Designing a minibinder against RecX

The site on RecX, a regulatory protein from Candidatus Glomeribacter gigasporarum, posed a mixed chemical problem. Its helices presented methionines and other nonpolar side chains among several arginines, so a binder had to cover greasy surface while accommodating charge. Every structure and binding outcome here was predicted by computer, and none came from an assay.

Target sequence: MSDARFAEHLVAQRAARFGVRKIIAELKQHAVDEAQLAVLSAQLRESELARARAVWQKKYGSAPKTPAERARQMRFLAMRGFEADTLHPLFKNNL

Starting binder, with three helices and 63 residues: SEEERREDILEKIRIYAALIESAIKDPGGYSEDAESDEDPRAFLKRLRKKLEEYYRELRRRAQ

The two are predicted to dock like this:
């Protein structure tokens, strides 16, 4: 399997569940070259908010009711690899 | 504008501060189905590093 084909397959298998930070970290473990990492990272960042919203919708589905709950929901997404650039707009109108 | 960029950095600082506080006050307060192999200390170190990076950026822009 070519390195490019492998990297695209891994992204396709991960993108519905994980954010860019986690996916890129996994690709680096497989020695994917820096130029391809940059391309894939840019593509992932463009869809990141939509994917994060889908993950949030499946896991929680309702707005947090307290600041503590909001932080806990953000923490789950942060552990899935979603970054502040995504967490901010996703939770902007909640609390 | 420069004001909008400063506010954006401040919001990210607030997010990371809230995440750090949550992780300290309730270390078991997330679901295991987050599918993370990052241990709690590594997670906290990463959050603190990001917070420090945004503080540095904020200071840089104030100069």
């Amino acid at each position: 399997m070519s390195d490019a084909r492998f990297a695209e397959h891994l992204v396709a298998q991960r993108a519905a569940r994980f954010g860019v930070r986690k996916i890129i970290a996994e690709l680096k473990q497989h020695a994917v070259d820096e130029a391809q990492l940059a391309v894939l990272s840019a593509q992932l960042r463009e869809s990141e908010l939509a994917r994060a919203r889908a993950v949030w919708q499946k896991k929680y589905g309702s707005a947090p009711k307290t600041p503590a709950e909001r932080a806990r929901q953000m923490r789950f997404l942060a552990m899935r690899g979603f970054e502040a650039d995504t967490l901010h707009p996703l939770f902007k109108n909640n609390l | 504008s420069e004001e909008e960029r400063r506010e954006d950095i401040l919001e990210k600082i607030r997010i990371y501060a809230a995440l750090i506080e949550s992780a300290i006050k309730d270390p078991g307060g997330y679901s295991e189905d987050a599918e993370s192999d990052e241990d709690p200390r590594a997670f906290l170190k990463r959050l603190r590093k990001k917070l420090e990076e945004y503080y540095r950026e904020l200071r840089r822009r104030a100069q």

Each round edited the baseline, meaning the best binder so far.

Round 1 made D26->A and Y30->F. The binder's loop residue D26 had formed a salt bridge with target R72 and a backbone hydrogen bond to R75, while Y30 in helix 2 lay against M79. Were these edits adopted, the target would be held about equally tightly, the prediction indicated. A26 only grazed R75 and F30 had no lasting contact, suggesting that the old contacts were dispensable here. The baseline stayed.

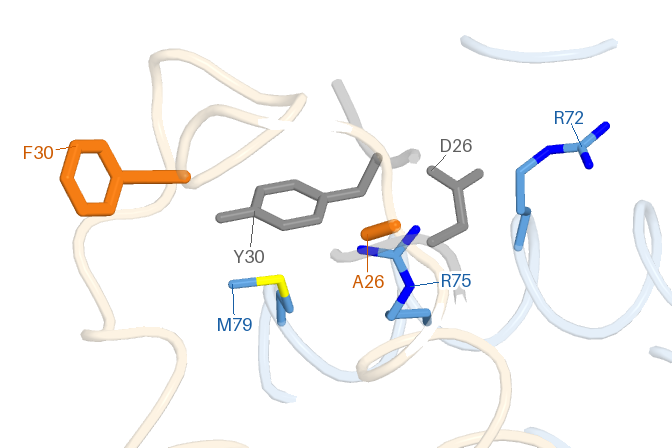
D26->A and Y30->F near target R72, R75 and M79, with old side chains gray, new ones orange and target residues blue. These views use one predicted model apiece and draw its polar contacts as dashes; some don't hold up in repeat predictions, and the text doesn't count them.

Round 2 made E11->A in helix 1 and S31->A in helix 2. E11 had rested on target H88, and S31 had no regular partner. Upon these edits, the modelled complex formed more readily, and both were carried forward. A11 still met H88, A31 brushed M79, and binder Y30 moved from M79 to R72. Alanine's preference for helices may have helped at either position.

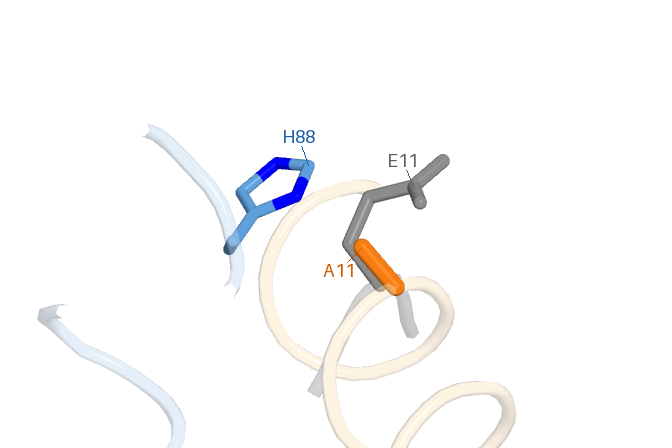
E11->A beside target H88.

Round 3 made A11->V and I15->E in helix 1. A11 had touched target H88, while I15 lay against M74, A84, L87 and H88. The pair rendered the binder far less potent in predicted binding and was dropped. V11 kept its contact. E15 gained a salt bridge with R70 and a hydrogen bond to H88 but left A84 and L87, and the bridge from binder K12 to target D85 broke. A carboxylate was probably a poor fit for this largely nonpolar patch.

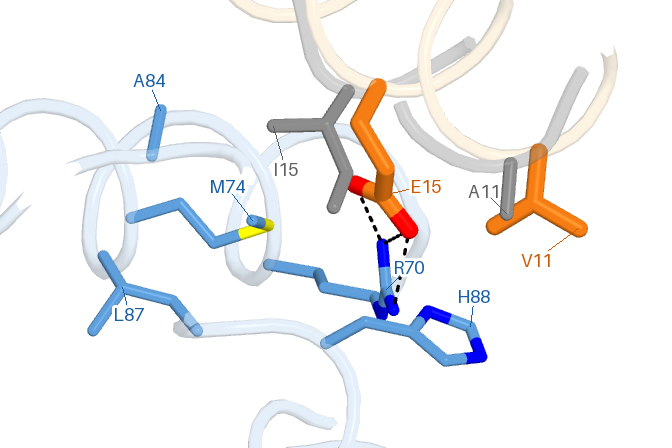
I15->E and A11->V with target R70, M74, A84, L87 and H88.

Round 4 made the loop edits D26->W and E35->Q. D26 had a backbone hydrogen bond to target R75, and E35 paired with R17 and R80 and touched F18. Carrying both, the binder was essentially unchanged in predicted binding, so the baseline stood. W26 kept the backbone bond and leaned on R72, while Q35 hydrogen-bonded to R17 and still touched F18. These contacts may have offset the lost salt bridges.

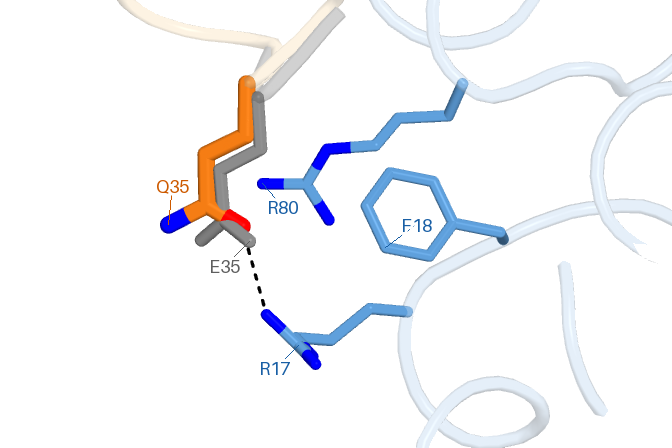
E35->Q with target R17, F18 and R80.

Round 5 made A11->D and, in helix 3, Y54->K. A11 had sat against target H88, and Y54 had no consistent contact. Computed engagement of the target persisted at about the same level, and neither edit was kept. D11 hydrogen-bonded to H88 and K54 grazed D85, but binder I15 lost target L87, so gains and losses perhaps cancelled.

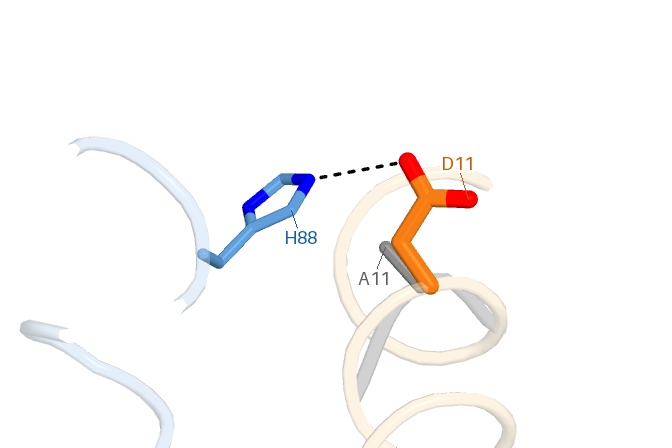
A11->D beside target H88.

Round 6 made L19->F and A23->V. L19 in helix 1 had lain on target M74 and R75, which A23 only skimmed. Adopting these edits was expected to leave the target held far more weakly, and they were discarded. V23 still skimmed R75. F19 reached further, to A78 and L87, but binder I15 lost L87 and binder D26 and P27 lost backbone bonds to R75. The ring may have crowded its neighbors.

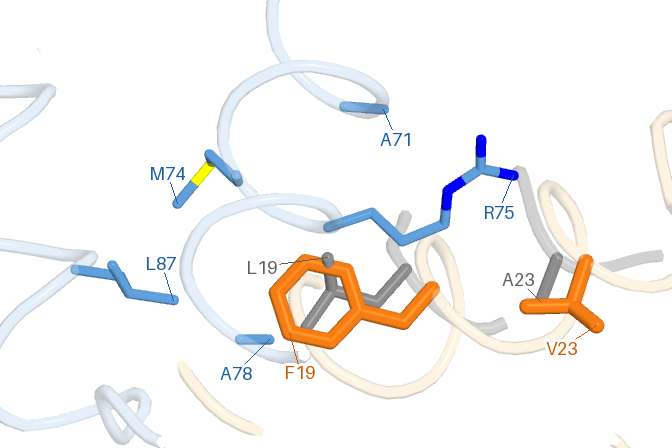
L19->F and A23->V with target A71, M74, R75, A78 and L87.

Round 7 made L19->V and A34->T. L19 had contacted target M74 and R75, while A34, in a loop, touched F76 and M79 and made a backbone hydrogen bond to R80. With these edits the complex was predicted to form more readily, giving a new baseline. V19 kept the same partners with less bulk, T34 had no persistent contact, and binder Y30 returned to target M79. A compact residue at 19 plausibly seated the helix better, though its effect was not isolated.

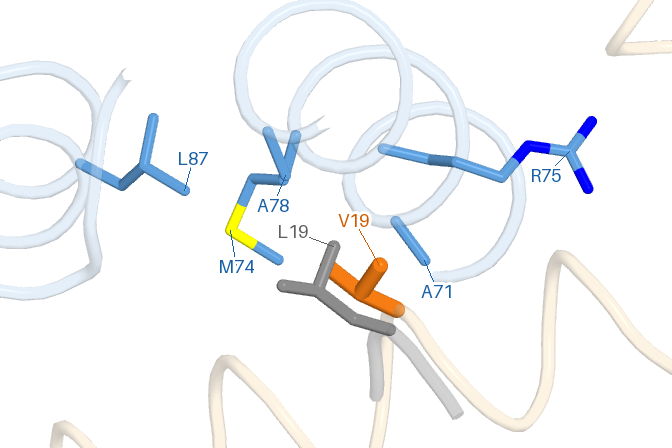
L19->V with target A71, M74, R75, A78 and L87.

Round 8 made G28->K in helix 2 and K45->A in helix 3. Neither old residue had maintained contact with the target. The edits made the binder more potent in modelled binding, and both were kept. The new residues also stayed clear, but binder S22 and G29 gained hydrogen bonds to target R75, and binder D33 gained a salt bridge with R72. The benefit was presumably indirect, perhaps from replacing a flexible glycine in a helix.

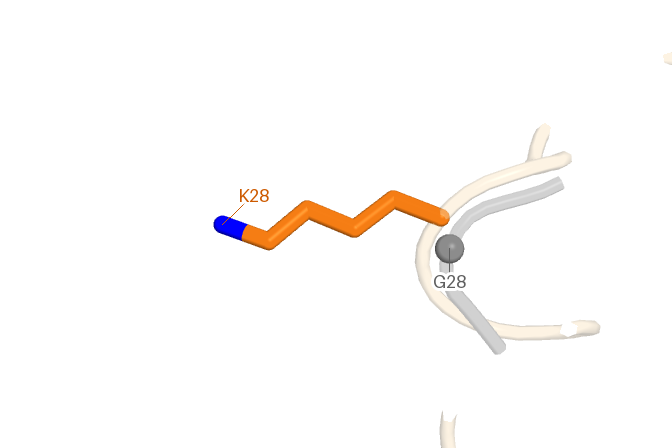
G28->K, with no target residue close enough to be drawn.

Round 9 made I15->V and A18->G in helix 1. I15 had rested on target M74, L87 and H88, and A18 had grazed A71 and M74. Carrying the pair, the binder was impaired in predicted binding, and the baseline remained. V15 kept its partners and added A84, while G18 grazed only A71. Trimming both side chains may have loosened the fit, or glycine may have weakened the helix.

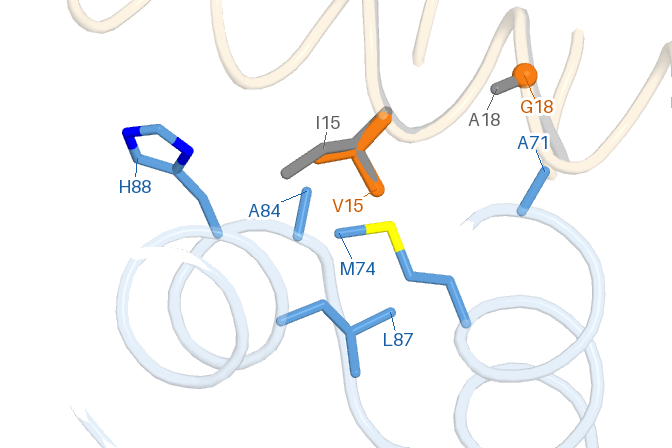
I15->V and A18->G with target A71, M74, A84, L87 and H88.

Round 10 made T34->W and F43->M. In this baseline T34 touched target M79, and F43 in helix 3 covered A78 and M79. Predicted engagement waned, so the edits were set aside. Both replacements kept those partners, but binder E32 lost its bridge to target R72 and binder D33 its backbone bond to R80. Tryptophan may have disturbed the loop, or methionine may have made a poorer cover than the flat ring.

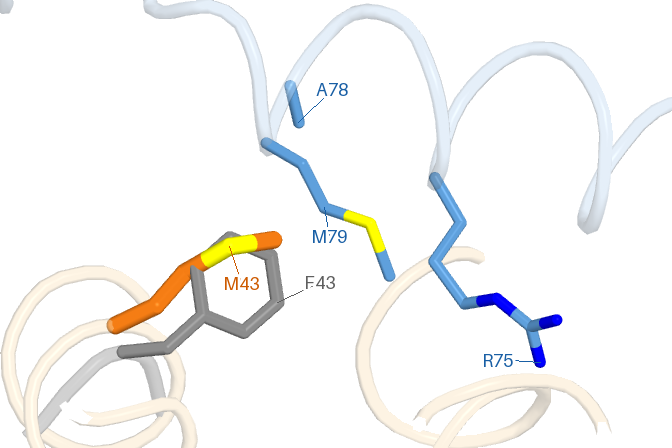
F43->M with target R75, A78 and M79.

Round 11 made K12->R and I15->R. K12 had lain against target A84 and formed a salt bridge with D85, while I15 touched M74, L87 and H88. If adopted, these edits were predicted to weaken the hold on the target, so neither was retained. R12 preserved the bridge, but R15 left L87 and approached the like-charged R70. Charge again seemed ill suited to position 15.

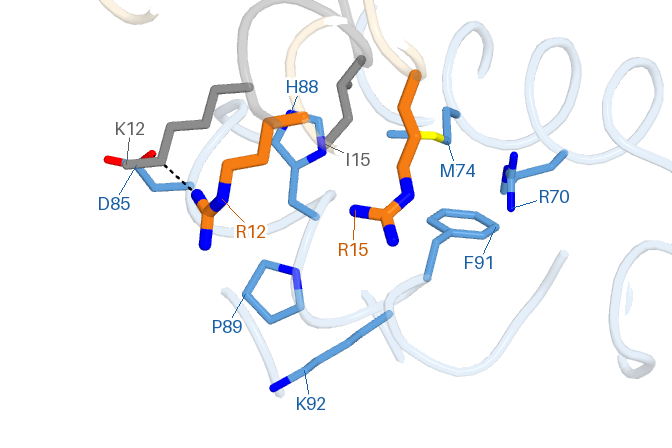
I15->R and K12->R with target residues including R70, M74, D85 and H88.

Round 12 made K12->D and E32->W. K12 had paired with target D85, and E32 in helix 2 with R72. Upon these edits, the modelled complex formed far less readily, and the baseline was unchanged. D12 touched only A84, and W32 lay on M79. Losing both salt bridges, along with the one from binder D33 to target R72, was a likely cause.

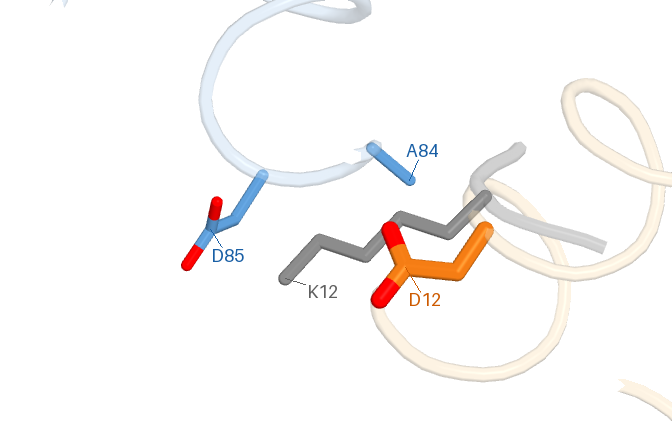
K12->D with target A84 and D85.

Round 13 made Y30->F and F43->Y. Y30 had lain on target R75 and M79, and F43 on A78 and M79. The pair left the binder far less potent in computed binding and was rejected. F30 kept its partners, while Y43 added contact with R21 and a hydrogen bond to the A78 backbone. Binder E32 lost its bridge to target R72. Since F30 had been tolerated on an earlier baseline, suspicion fell on the new hydroxyl at 43, although the contacts hardly explained so large a loss.

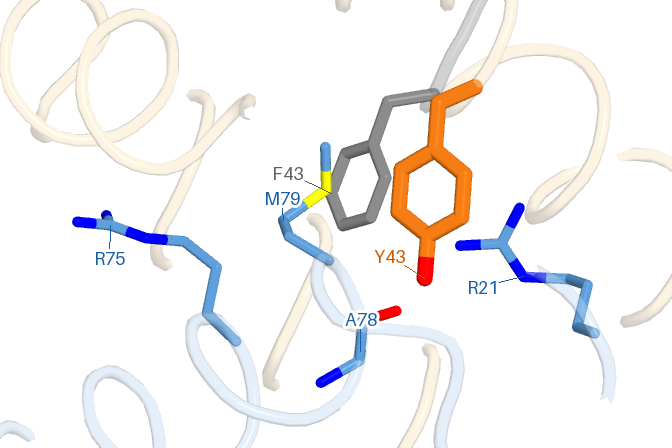
F43->Y with target R21, R75, A78 and M79.

Round 14 made A11->R and K12->I. A11 had touched target H88, and K12 had met A84 and D85. Carrying these edits, the binder was severely impaired in predicted binding, and they went no further. R11 still touched H88 and I12 touched A84, but the D85 salt bridge vanished, as did the hydrogen bond from binder Y16 to the target's A84 backbone. As in round 12, removing the positive charge at 12 probably contributed.

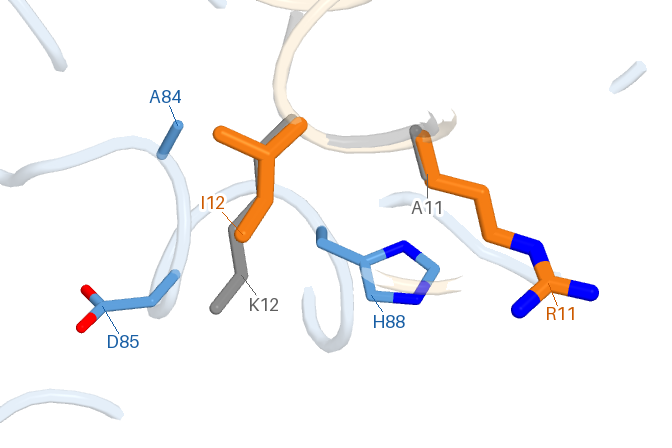
K12->I and A11->R with target A84, D85 and H88.

Round 15 made D33->G and R46->W. D33 in helix 2 had bridged to target R72 and R75, touched F76 and M79, and made a backbone bond to R80. R46 in helix 3 had lain against the like-charged R21. Modelled engagement declined, and the baseline held. W46 touched R21 and E83, while G33 kept only the backbone bond. Stripping the side chain at 33 seemingly outweighed any relief from repulsion.

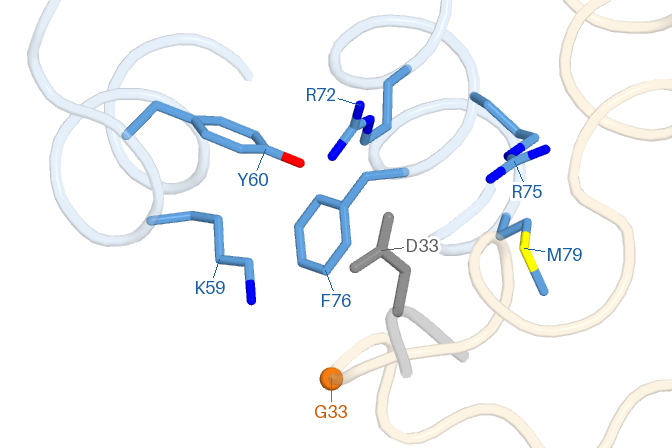
D33->G with target residues including R72, R75, F76 and M79.

Round 16 made V19->I and Y30->W. V19 had contacted target M74 and R75, and Y30 had contacted R75 and M79. With these edits adopted, the target was expected to be held more weakly, so both were dropped. I19 kept its partners, but W30 lost R75, as did binder D26's salt bridge and G29's backbone bond. Extra bulk at either position may have unsettled the groups around that arginine.

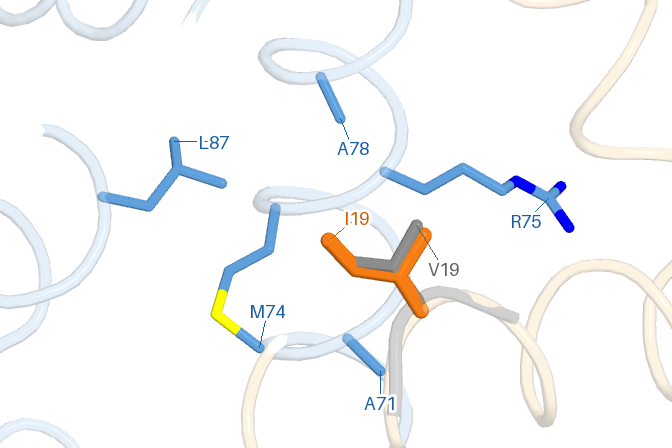
V19->I with target A71, M74, R75, A78 and L87.

Round 17 made G29->L and D33->W. G29 had a backbone bond to target R75, and D33 had engaged R72, R75, F76, M79 and R80. The complex was predicted to form about as readily, leaving the baseline in place. The binder shifted, with L29 on M79 and W33 meeting the aspartate's partners without salt bridges. Helix 1 lost some nonpolar contacts, while binder D8 reached target H88 and K92. One arrangement had apparently been traded for a comparable one.

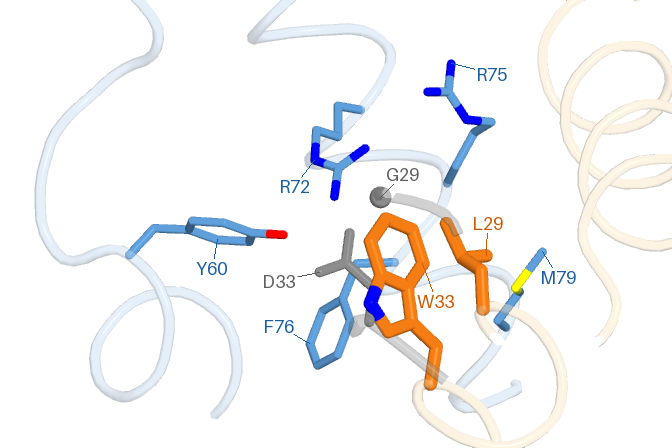
D33->W and G29->L with target Y60, R72, R75, F76 and M79.

Round 18 made G29->Y and D33->W, again replacing the glycine bonded to target R75 and the aspartate paired with R72 and R75. This combination rendered the binder far less potent in predicted binding and was not kept. The binder moved, leaving Y29 without a stable partner and W33 against target R14. Only position 29 differed from round 17, implying that tyrosine could not be accommodated as leucine was alongside W33.

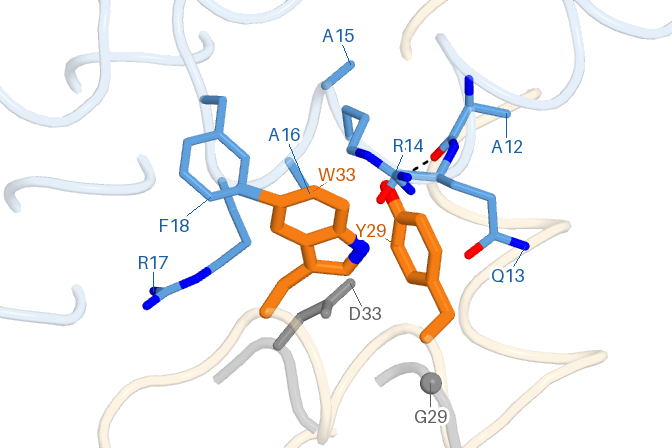
D33->W and G29->Y near target residues A12 to F18, with the old binder laid onto the new pose.

Round 19 made A11->L and T34->E. A11 had rested on target H88, and T34 on M79. Carrying them, the binder was weaker in computed binding, and the baseline stayed. L11 kept H88, but E34 made no lasting contact, and binder S22 and G29 lost hydrogen bonds to target R75. Either leucine's bulk or the loop's lost contact could have been responsible.

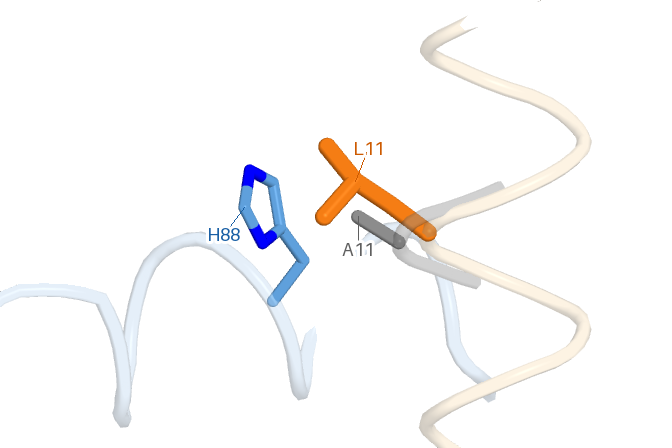
A11->L beside target H88.

The best design overall was that of round 8, combining E11->A, S31->A, L19->V, A34->T, G28->K and K45->A. Its predicted binding was far better than the start's, and its interface was modelled with confidence.

Final sequence: SEEERREDILAKIRIYAAVIESAIKDPKGYAEDTESDEDPRAFLARLRKKLEEYYRELRRRAQ

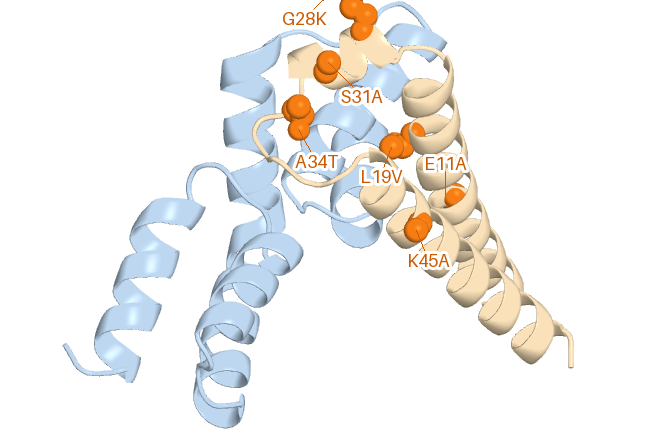
The final complex, with the target pale blue, the binder pale orange and side chains that differ from the start as orange spheres.

With the caution that edits always came in pairs, the predictions favored closely fitted nonpolar side chains on helix 1: isoleucine at 15 against target M74, L87 and H88, valine at 19 against M74 and R75, and a small residue at 11 beside H88. They also favored lysine at binder position 12, opposite target D85, and phenylalanine at 43, over target A78 and M79.

Around target R72 and R75, the preferred binder offered acids at 32 and 33, hydrogen bonds from S22 and the G29 backbone, and Y30 lying across target R75 and M79. Binder positions 26 and 35 appeared more forgiving. The predictions argued against charge at 15, loss of the positive charge at 12, a ring at 19, tyrosine at 43, glycine at 33, and tyrosine at 29 alongside W33. Added contacts alone did not assure better predicted binding.